Q: The target is a carrier domain-containing protein from Pseudomonadota, possibly just one domain of it.

Target sequence: MKTETMLIQILESVIGVKKVTGDTRFLDIGGNSLNLVEVLKQIKAKTGVAPSPRLFFDKTRSTVAALSAEIDTLREMSSAAAPVAG

Starting nanobody, numbered sequentially along the chain: DVQLVESGGGLVNPGGSLRLSCAASGRTSGIYAMGWFRQAPGKEREFVVAISRRGRSLDAVSLEGRFTISRDNAKNTVYLQINSLRPEDTAVYYCASRVNFRGSNVEDPGSWDYWGQGTLVTVSS

The predicted pose of the binder on its target:
Amino acid sequence: MKTETMLIQILESVIGVKKVTGDTRFLDIGGNSLNLVEVLKQIKAKTGVAPSPRLFFDKTRSTVAALSAEIDTLREMSSAAAPVAG
Amino acid sequence: DVQLVESGGGLVNPGGSLRLSCAASGRTSGIYAMGWFRQAPGKEREFVVAISRRGRSLDAVSLEGRFTISRDNAKNTVYLQINSLRPEDTAVYYCASRVNFRGSNVEDPGSWDYWGQGTLVTVSS
């Protein structure tokens, strides 16, 4: 499963929304500091890494695509090889 | 063992730019990430940027994208480009490398295995 697809599924499940795409920003779909806790927990459970919470509130870096790229980057820096997401 | 040597520090005017270099030598085949931290007087060492073996980069969100890392794999060298310099960027800049897996705490200095001795950047006020 691609990281972006995984993140969309987490966001839809935790926040309870359905129209999430790569261009969607976390705050624009009802993301907040409370539901971010569960989002980060699920990201960590599935990938072994978690982005900085501050990133989820950034004007330009909190899109699903940007967050997914950050997750992929963190996985590369936490392993000798870049694993396939999933 | 890995040895890291920084160069390129100096005195610069506000609004200017500077490029730092870090050359890695020794047992470099095990390095899977390299990065830059900085330490201003009286402050703790702070994460700036990092780059993976495959060239993906990550920067500290608080630094507003003014810091860019690049890598020359043929020379085992990474570069830090610092743009729009401000007096608060005055610090000793340290190069670091990750060889042992310590989890996802890339911004934690304690998760980095080898360090250079640092190069001073001074931005006039």

A: All structures and binding effects here are computational predictions, with no experimental measurements behind them.

Q: The first step is R98K in the binder's CDR3, where arginine hydrogen-bonds to the backbone of target M77. Briefly, what happens to binding?

A: Essentially no predicted effect, so the starting sequence remains the working design. Lysine only grazes M77, while binder F101 picks up contact with target S79. The hydrogen bond seems dispensable, or the new contact offsets its loss.

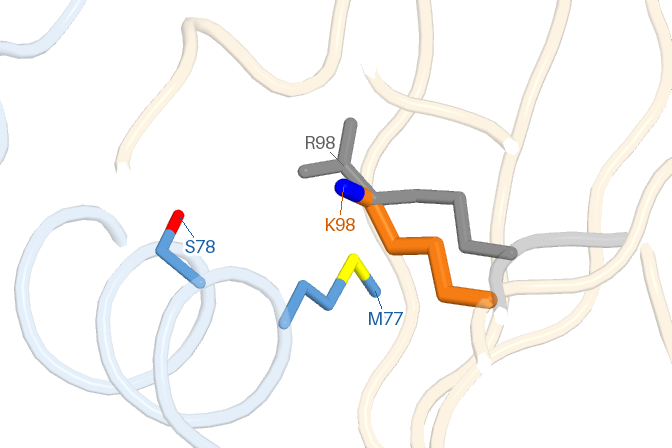
R98K near target M77 and S78, with the old side chain gray, the new one orange and target residues blue. Each close-up shows one of several predicted models, with close polar atoms joined by dashes; the text counts only contacts that most of the models share.

Q: In CDR2, binder S52 hydrogen-bonds to target E76 and rests against M77. Does S52H make a weaker binder?

A: Yes, a far weaker one by prediction. No reliable bound pose emerges. Serine probably suits a tight space against this target helix, where a histidine ring would not fit.

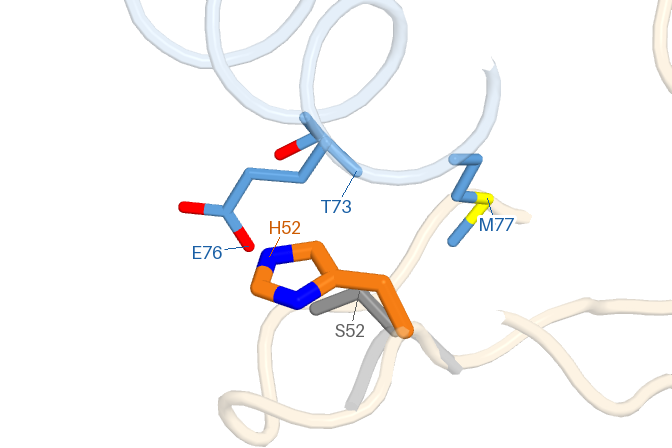
S52H overlaid on the working design's pose, with target T73, E76 and M77.

Q: The backbone of binder G103, in CDR3, hydrogen-bonds to target S78. Summarise the consequence of G103R.

A: Predicted binding is about unaltered, and glycine stays. Arginine merely brushes target T47, G48 and V49, and the backbone bond goes. Binder F101 gains contact with target S79 as binder S104 loses target V49, so the changes may cancel.

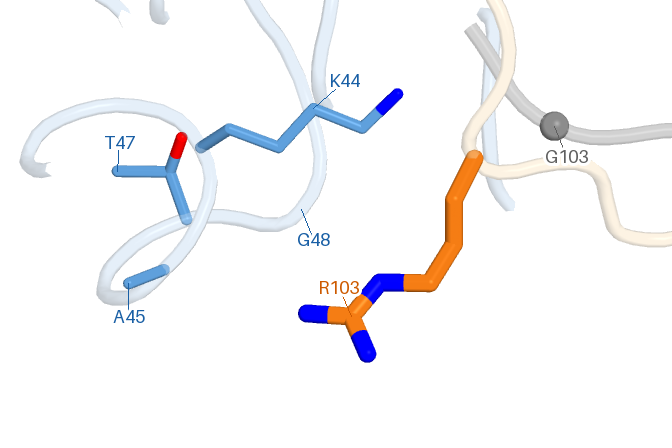
G103R with target K44, A45, T47 and G48.

Q: Binder I51, in CDR2, makes only a glancing contact with target M77. I51P and binding?

A: It severely impairs predicted binding, leaving no dependable pose. So faint a contact cannot explain that. Proline restricts the backbone and lacks an amide hydrogen, so it may distort the strand carrying binder A50 and S52, both of which meet M77.

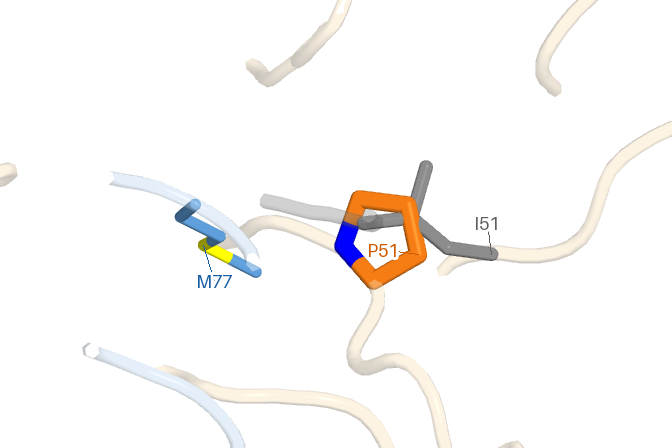
I51P overlaid on the working design's pose, with target M77.

Q: Binder L58, also in CDR2, lies against target E70, T73 and L74. Is the binder weaker with L58V?

A: Not weaker; it is predicted to be stronger, and L58V enters the working design. Valine keeps those contacts and adds M77. A shorter, branched hydrophobic side chain probably nestles more neatly against this helix face.

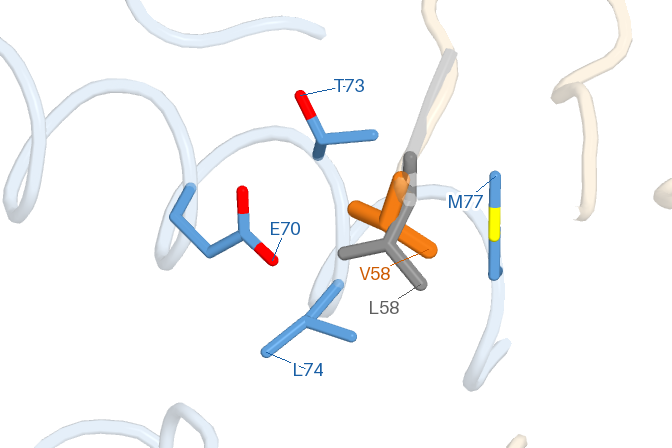
L58V with target E70, T73, L74 and M77.

Q: In CDR3, binder E107 just grazes target S52. What is the consequence of E107Y?

A: Greatly enhanced binding in the prediction, so the working design becomes L58V+E107Y. Tyrosine sits against target P51, S52 and L74 and hydrogen-bonds to the backbone of that serine. Its ring likely covers nonpolar surface that glutamate leaves unused, while the hydrogen bond fixes its position.

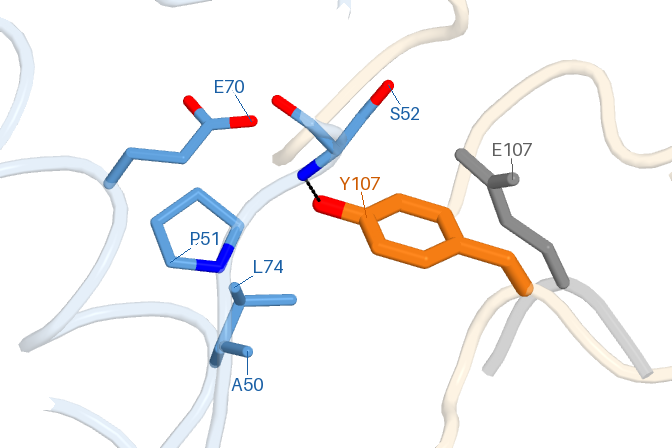
E107Y with target A50, P51, S52, E70 and L74.

Q: Binder R98 still hydrogen-bonds to the backbone of target M77. On this background, R98K and binding?

A: Again no real predicted effect, and arginine stays. As before, lysine hardly reaches M77 and binder F101 gains contact with target S79. Either basic residue appears acceptable here.

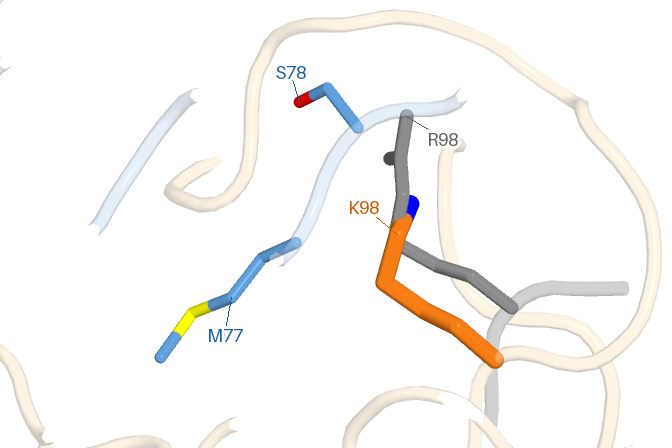
R98K in the L58V+E107Y background, with target M77 and S78.

Q: Binder R53, in CDR2, has only a faint contact with target A81. Does R53M weaken binding?

A: Yes, the prediction is a weaker binder, so arginine stays. Methionine makes no lasting contact with the target. Losing so light a touch hardly explains the drop, though the positive charge might help near an acidic stretch of the target.

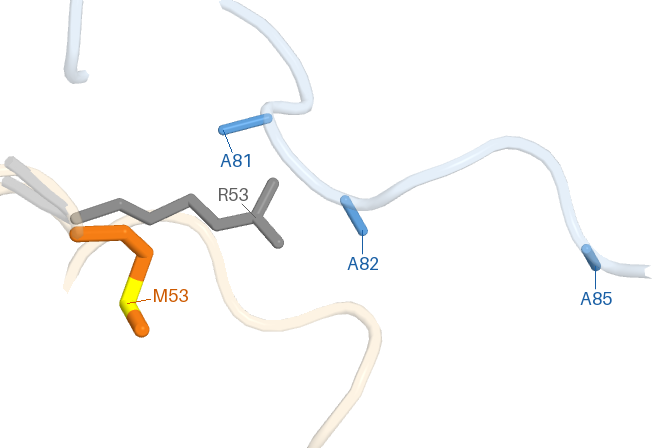
R53M with target A81, A82 and A85.

Q: Binder Y107 lies against target P51, S52 and L74, with a hydrogen bond to the backbone of that S52. Summarise the effect of Y107R.

A: Sharply reduced predicted binding. Arginine still contacts target S52 and forms a salt bridge with E70, but gives up P51, L74 and the backbone bond. The charge pair apparently cannot replace a well-seated ring.

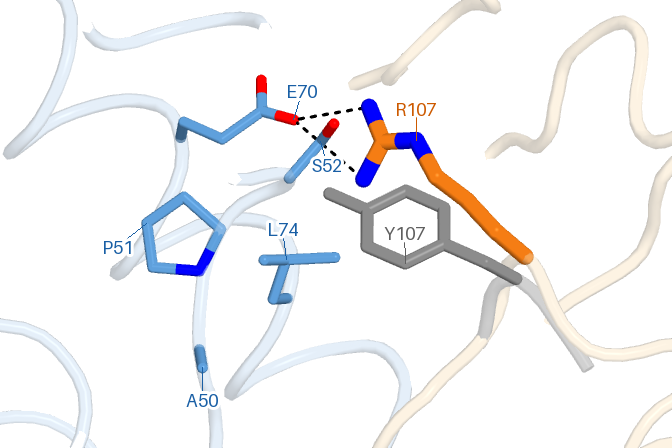
Y107R with target A50, P51, S52, E70 and L74.

Q: In the working design, CDR3 residue F101 only skims target S78 and A80. F101G and binding?

A: No appreciable predicted effect, and the mutation is not adopted. Glycine retains a faint contact with A80. Since the whole ring can go, it probably contributes little, which also casts doubt on the value of its extra contacts in earlier steps.

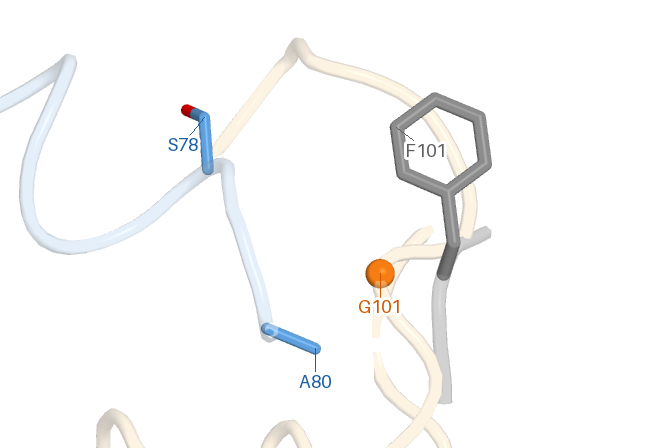
F101G with target S78 and A80.

Q: Binder V99, in CDR3, has no consistent contact with the target. Does V99T make a weaker binder?

A: Not weaker, just about equivalent as modelled, so valine stays. Threonine makes no consistent contact either. It resembles valine in shape, and its hydroxyl presumably matters little away from the interface.

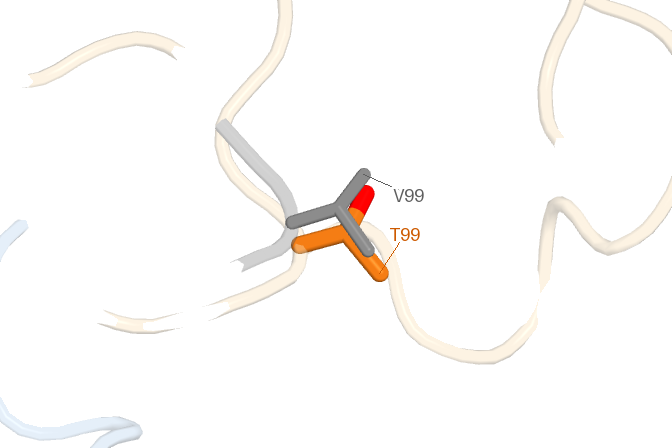
V99T, with no target residue close enough to be drawn.

Q: Binder V58 rests on target E70, T73, L74 and M77. What follows from V58E?

A: Much reduced binding is predicted. Glutamate holds on to L74 and M77 but brings its negative charge close to target E70. Repulsion, along with the cost of placing a charge against nonpolar side chains, is the likely cause.

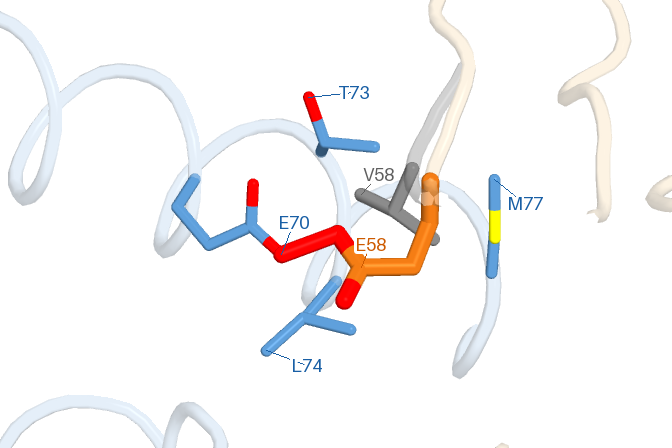
V58E with target E70, T73, L74 and M77.

Q: In CDR1, binder Y32 spreads across target M77, S78, S79 and A80. Briefly, Y32D and binding?

A: It impairs predicted binding. Aspartate only brushes target E76, M77 and the stretch from S79 to A82, although binder F101 gains contact with target S78. A small, charged group probably suits this surface poorly, especially with E76 nearby.

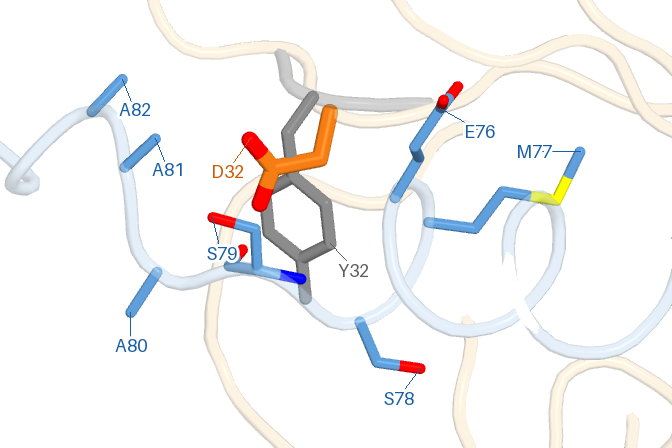
Y32D with target residues E76 through A82.

Q: Back at binder V58, which contacts target E70, T73, L74 and M77, does V58Y weaken binding?

A: Yes, it is predicted to be far weaker, and no credible bound pose is found. With valine already favored over leucine, tyrosine is probably too bulky to fit against the helix.

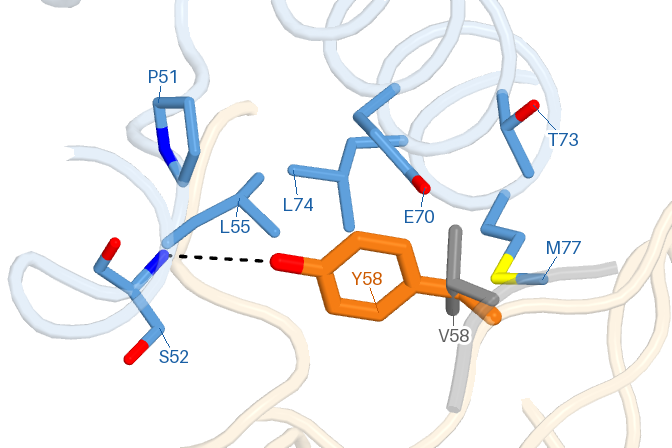
V58Y overlaid on the working design's pose, with target P51, S52, L55, E70, T73, L74 and M77.

Q: Binder A33, in CDR1, sits against target M77. Summarise the consequence of A33L.

A: Greatly reduced binding in the model. Leucine still touches M77, but binder Y32 loses its contact with that methionine, binder R98 loses its backbone bond to it, and binder V106 comes off target L74. Binder F101 gains contact with target S78. The larger side chain likely acts as a wedge, spoiling the fit around M77.

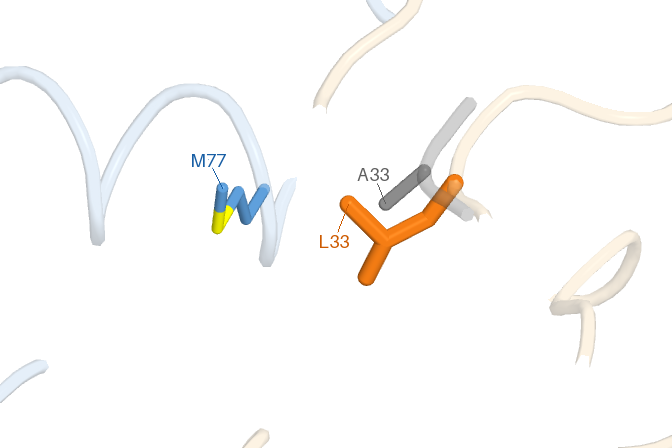
A33L with target M77.

Q: Binder Y107 has its ring on target P51, S52 and L74, plus the backbone hydrogen bond. Y107V and binding?

A: It badly impairs predicted binding. Valine has no stable contact with the target, and new contacts from binder F101 to target S79 and binder S104 to target V49 do not compensate. Being hydrophobic seems insufficient here without the length to reach the surface.

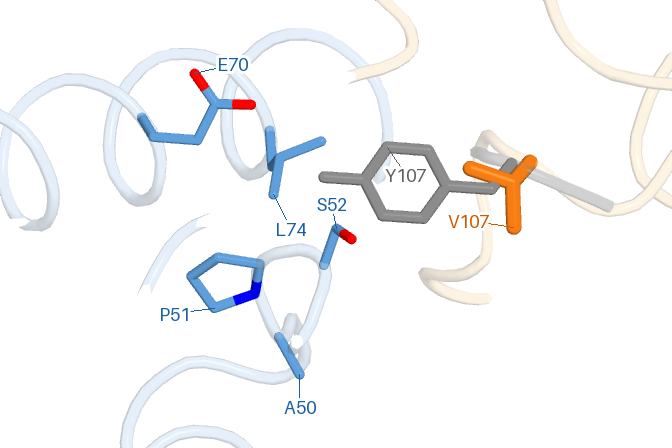
Y107V with target A50, P51, S52, E70 and L74.

Q: Returning to binder Y32, which covers target M77 through A80, is the binder weaker with Y32L?

A: Not weaker, roughly equivalent by prediction, and tyrosine stays. Leucine only grazes target E76, M77 and S79, so the ring's broad contact appears optional. Aspartate's penalty therefore probably reflects its charge or small size more than the missing ring.

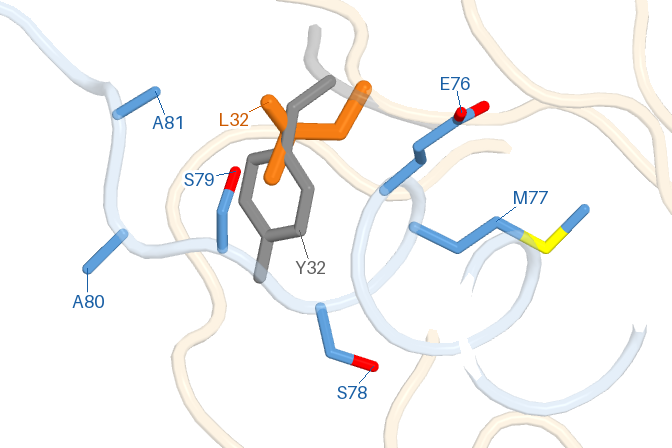
Y32L with target residues E76 through A81.

Q: Binder Y107 contacts target P51, S52 and L74 and hydrogen-bonds to the serine's backbone. What is the consequence of Y107W?

A: Strongly reduced predicted binding. Tryptophan keeps P51 and L74 but loses target S52, hydrogen bond included, while binder S104 gains contact with target V49. Aromatic bulk alone seems inadequate. Of the residues tried here, only tyrosine combines the nonpolar contacts with that backbone bond, which likely explains its advantage.

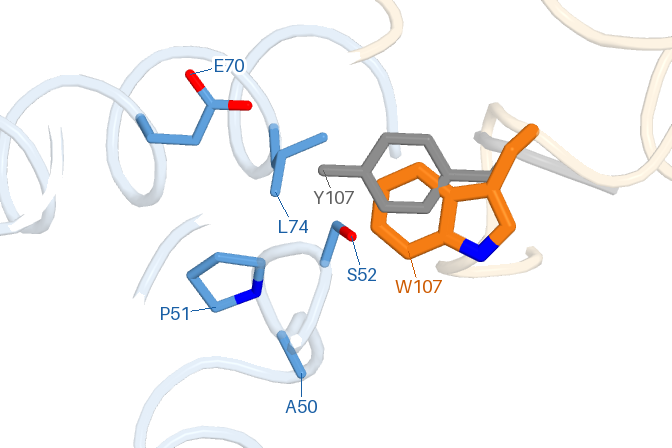
Y107W with target A50, P51, S52, E70 and L74.

Q: Binder V58 sits on target E70, T73, L74 and M77. V58F and binding?

A: It greatly impairs predicted binding. Phenylalanine contacts E70 and L74 but loses T73 and M77. Its ring probably cannot settle where valine does, suggesting that tyrosine's trouble at this position is also size.

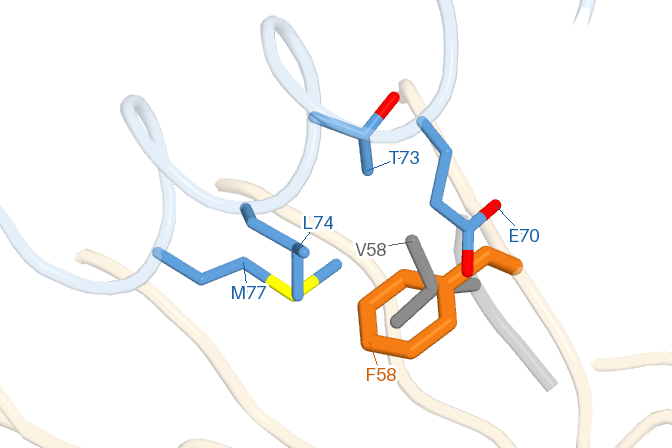
V58F with target E70, T73, L74 and M77.

Q: Which design comes out best overall?

A: L58V+E107Y, which is predicted to bind far better than the starting nanobody, with moderate confidence in the modelled interface.

Final sequence: DVQLVESGGGLVNPGGSLRLSCAASGRTSGIYAMGWFRQAPGKEREFVVAISRRGRSVDAVSLEGRFTISRDNAKNTVYLQINSLRPEDTAVYYCASRVNFRGSNVYDPGSWDYWGQGTLVTVSS

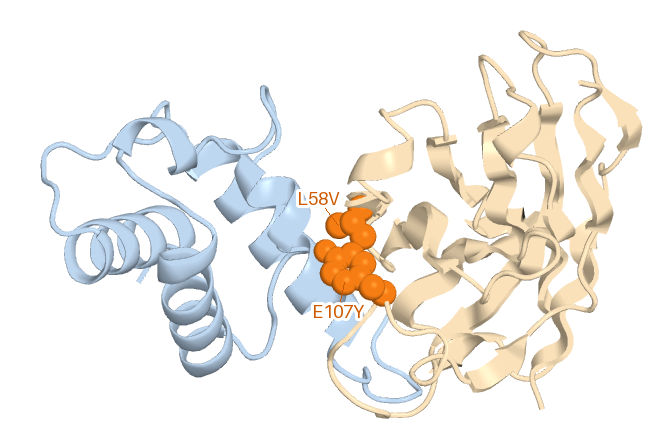
The final complex, with the target pale blue, the binder pale orange and the side chains of L58V+E107Y as orange spheres.

Q: What does this target want from a binder?

A: The predictions favor a close fit around target L74 and M77, extended to the loop at target P51 and S52. At binder position 107 they favor tyrosine, for its ring and its backbone hydrogen bond; glutamate, arginine, valine and tryptophan all fall well short. At binder position 58 they favor compact, hydrophobic valine, and disfavor aromatic rings or a negative charge beside target E70. Binder A33 and S52, both against target M77, seem to need to stay small.

The model also has binder A50 and V106 against target M77, salt bridges from binder R56 to target E76 and binder D59 to target R61, and a hydrogen bond from binder S104 to target K44. No mutation tests these positions directly.

Elsewhere on the binder, the predictions favor keeping R53 and avoiding proline at 51 or aspartate at 32. They tolerate leucine at 32 and the mutations tried at 98, 99, 101 and 103, though none brings a clear gain.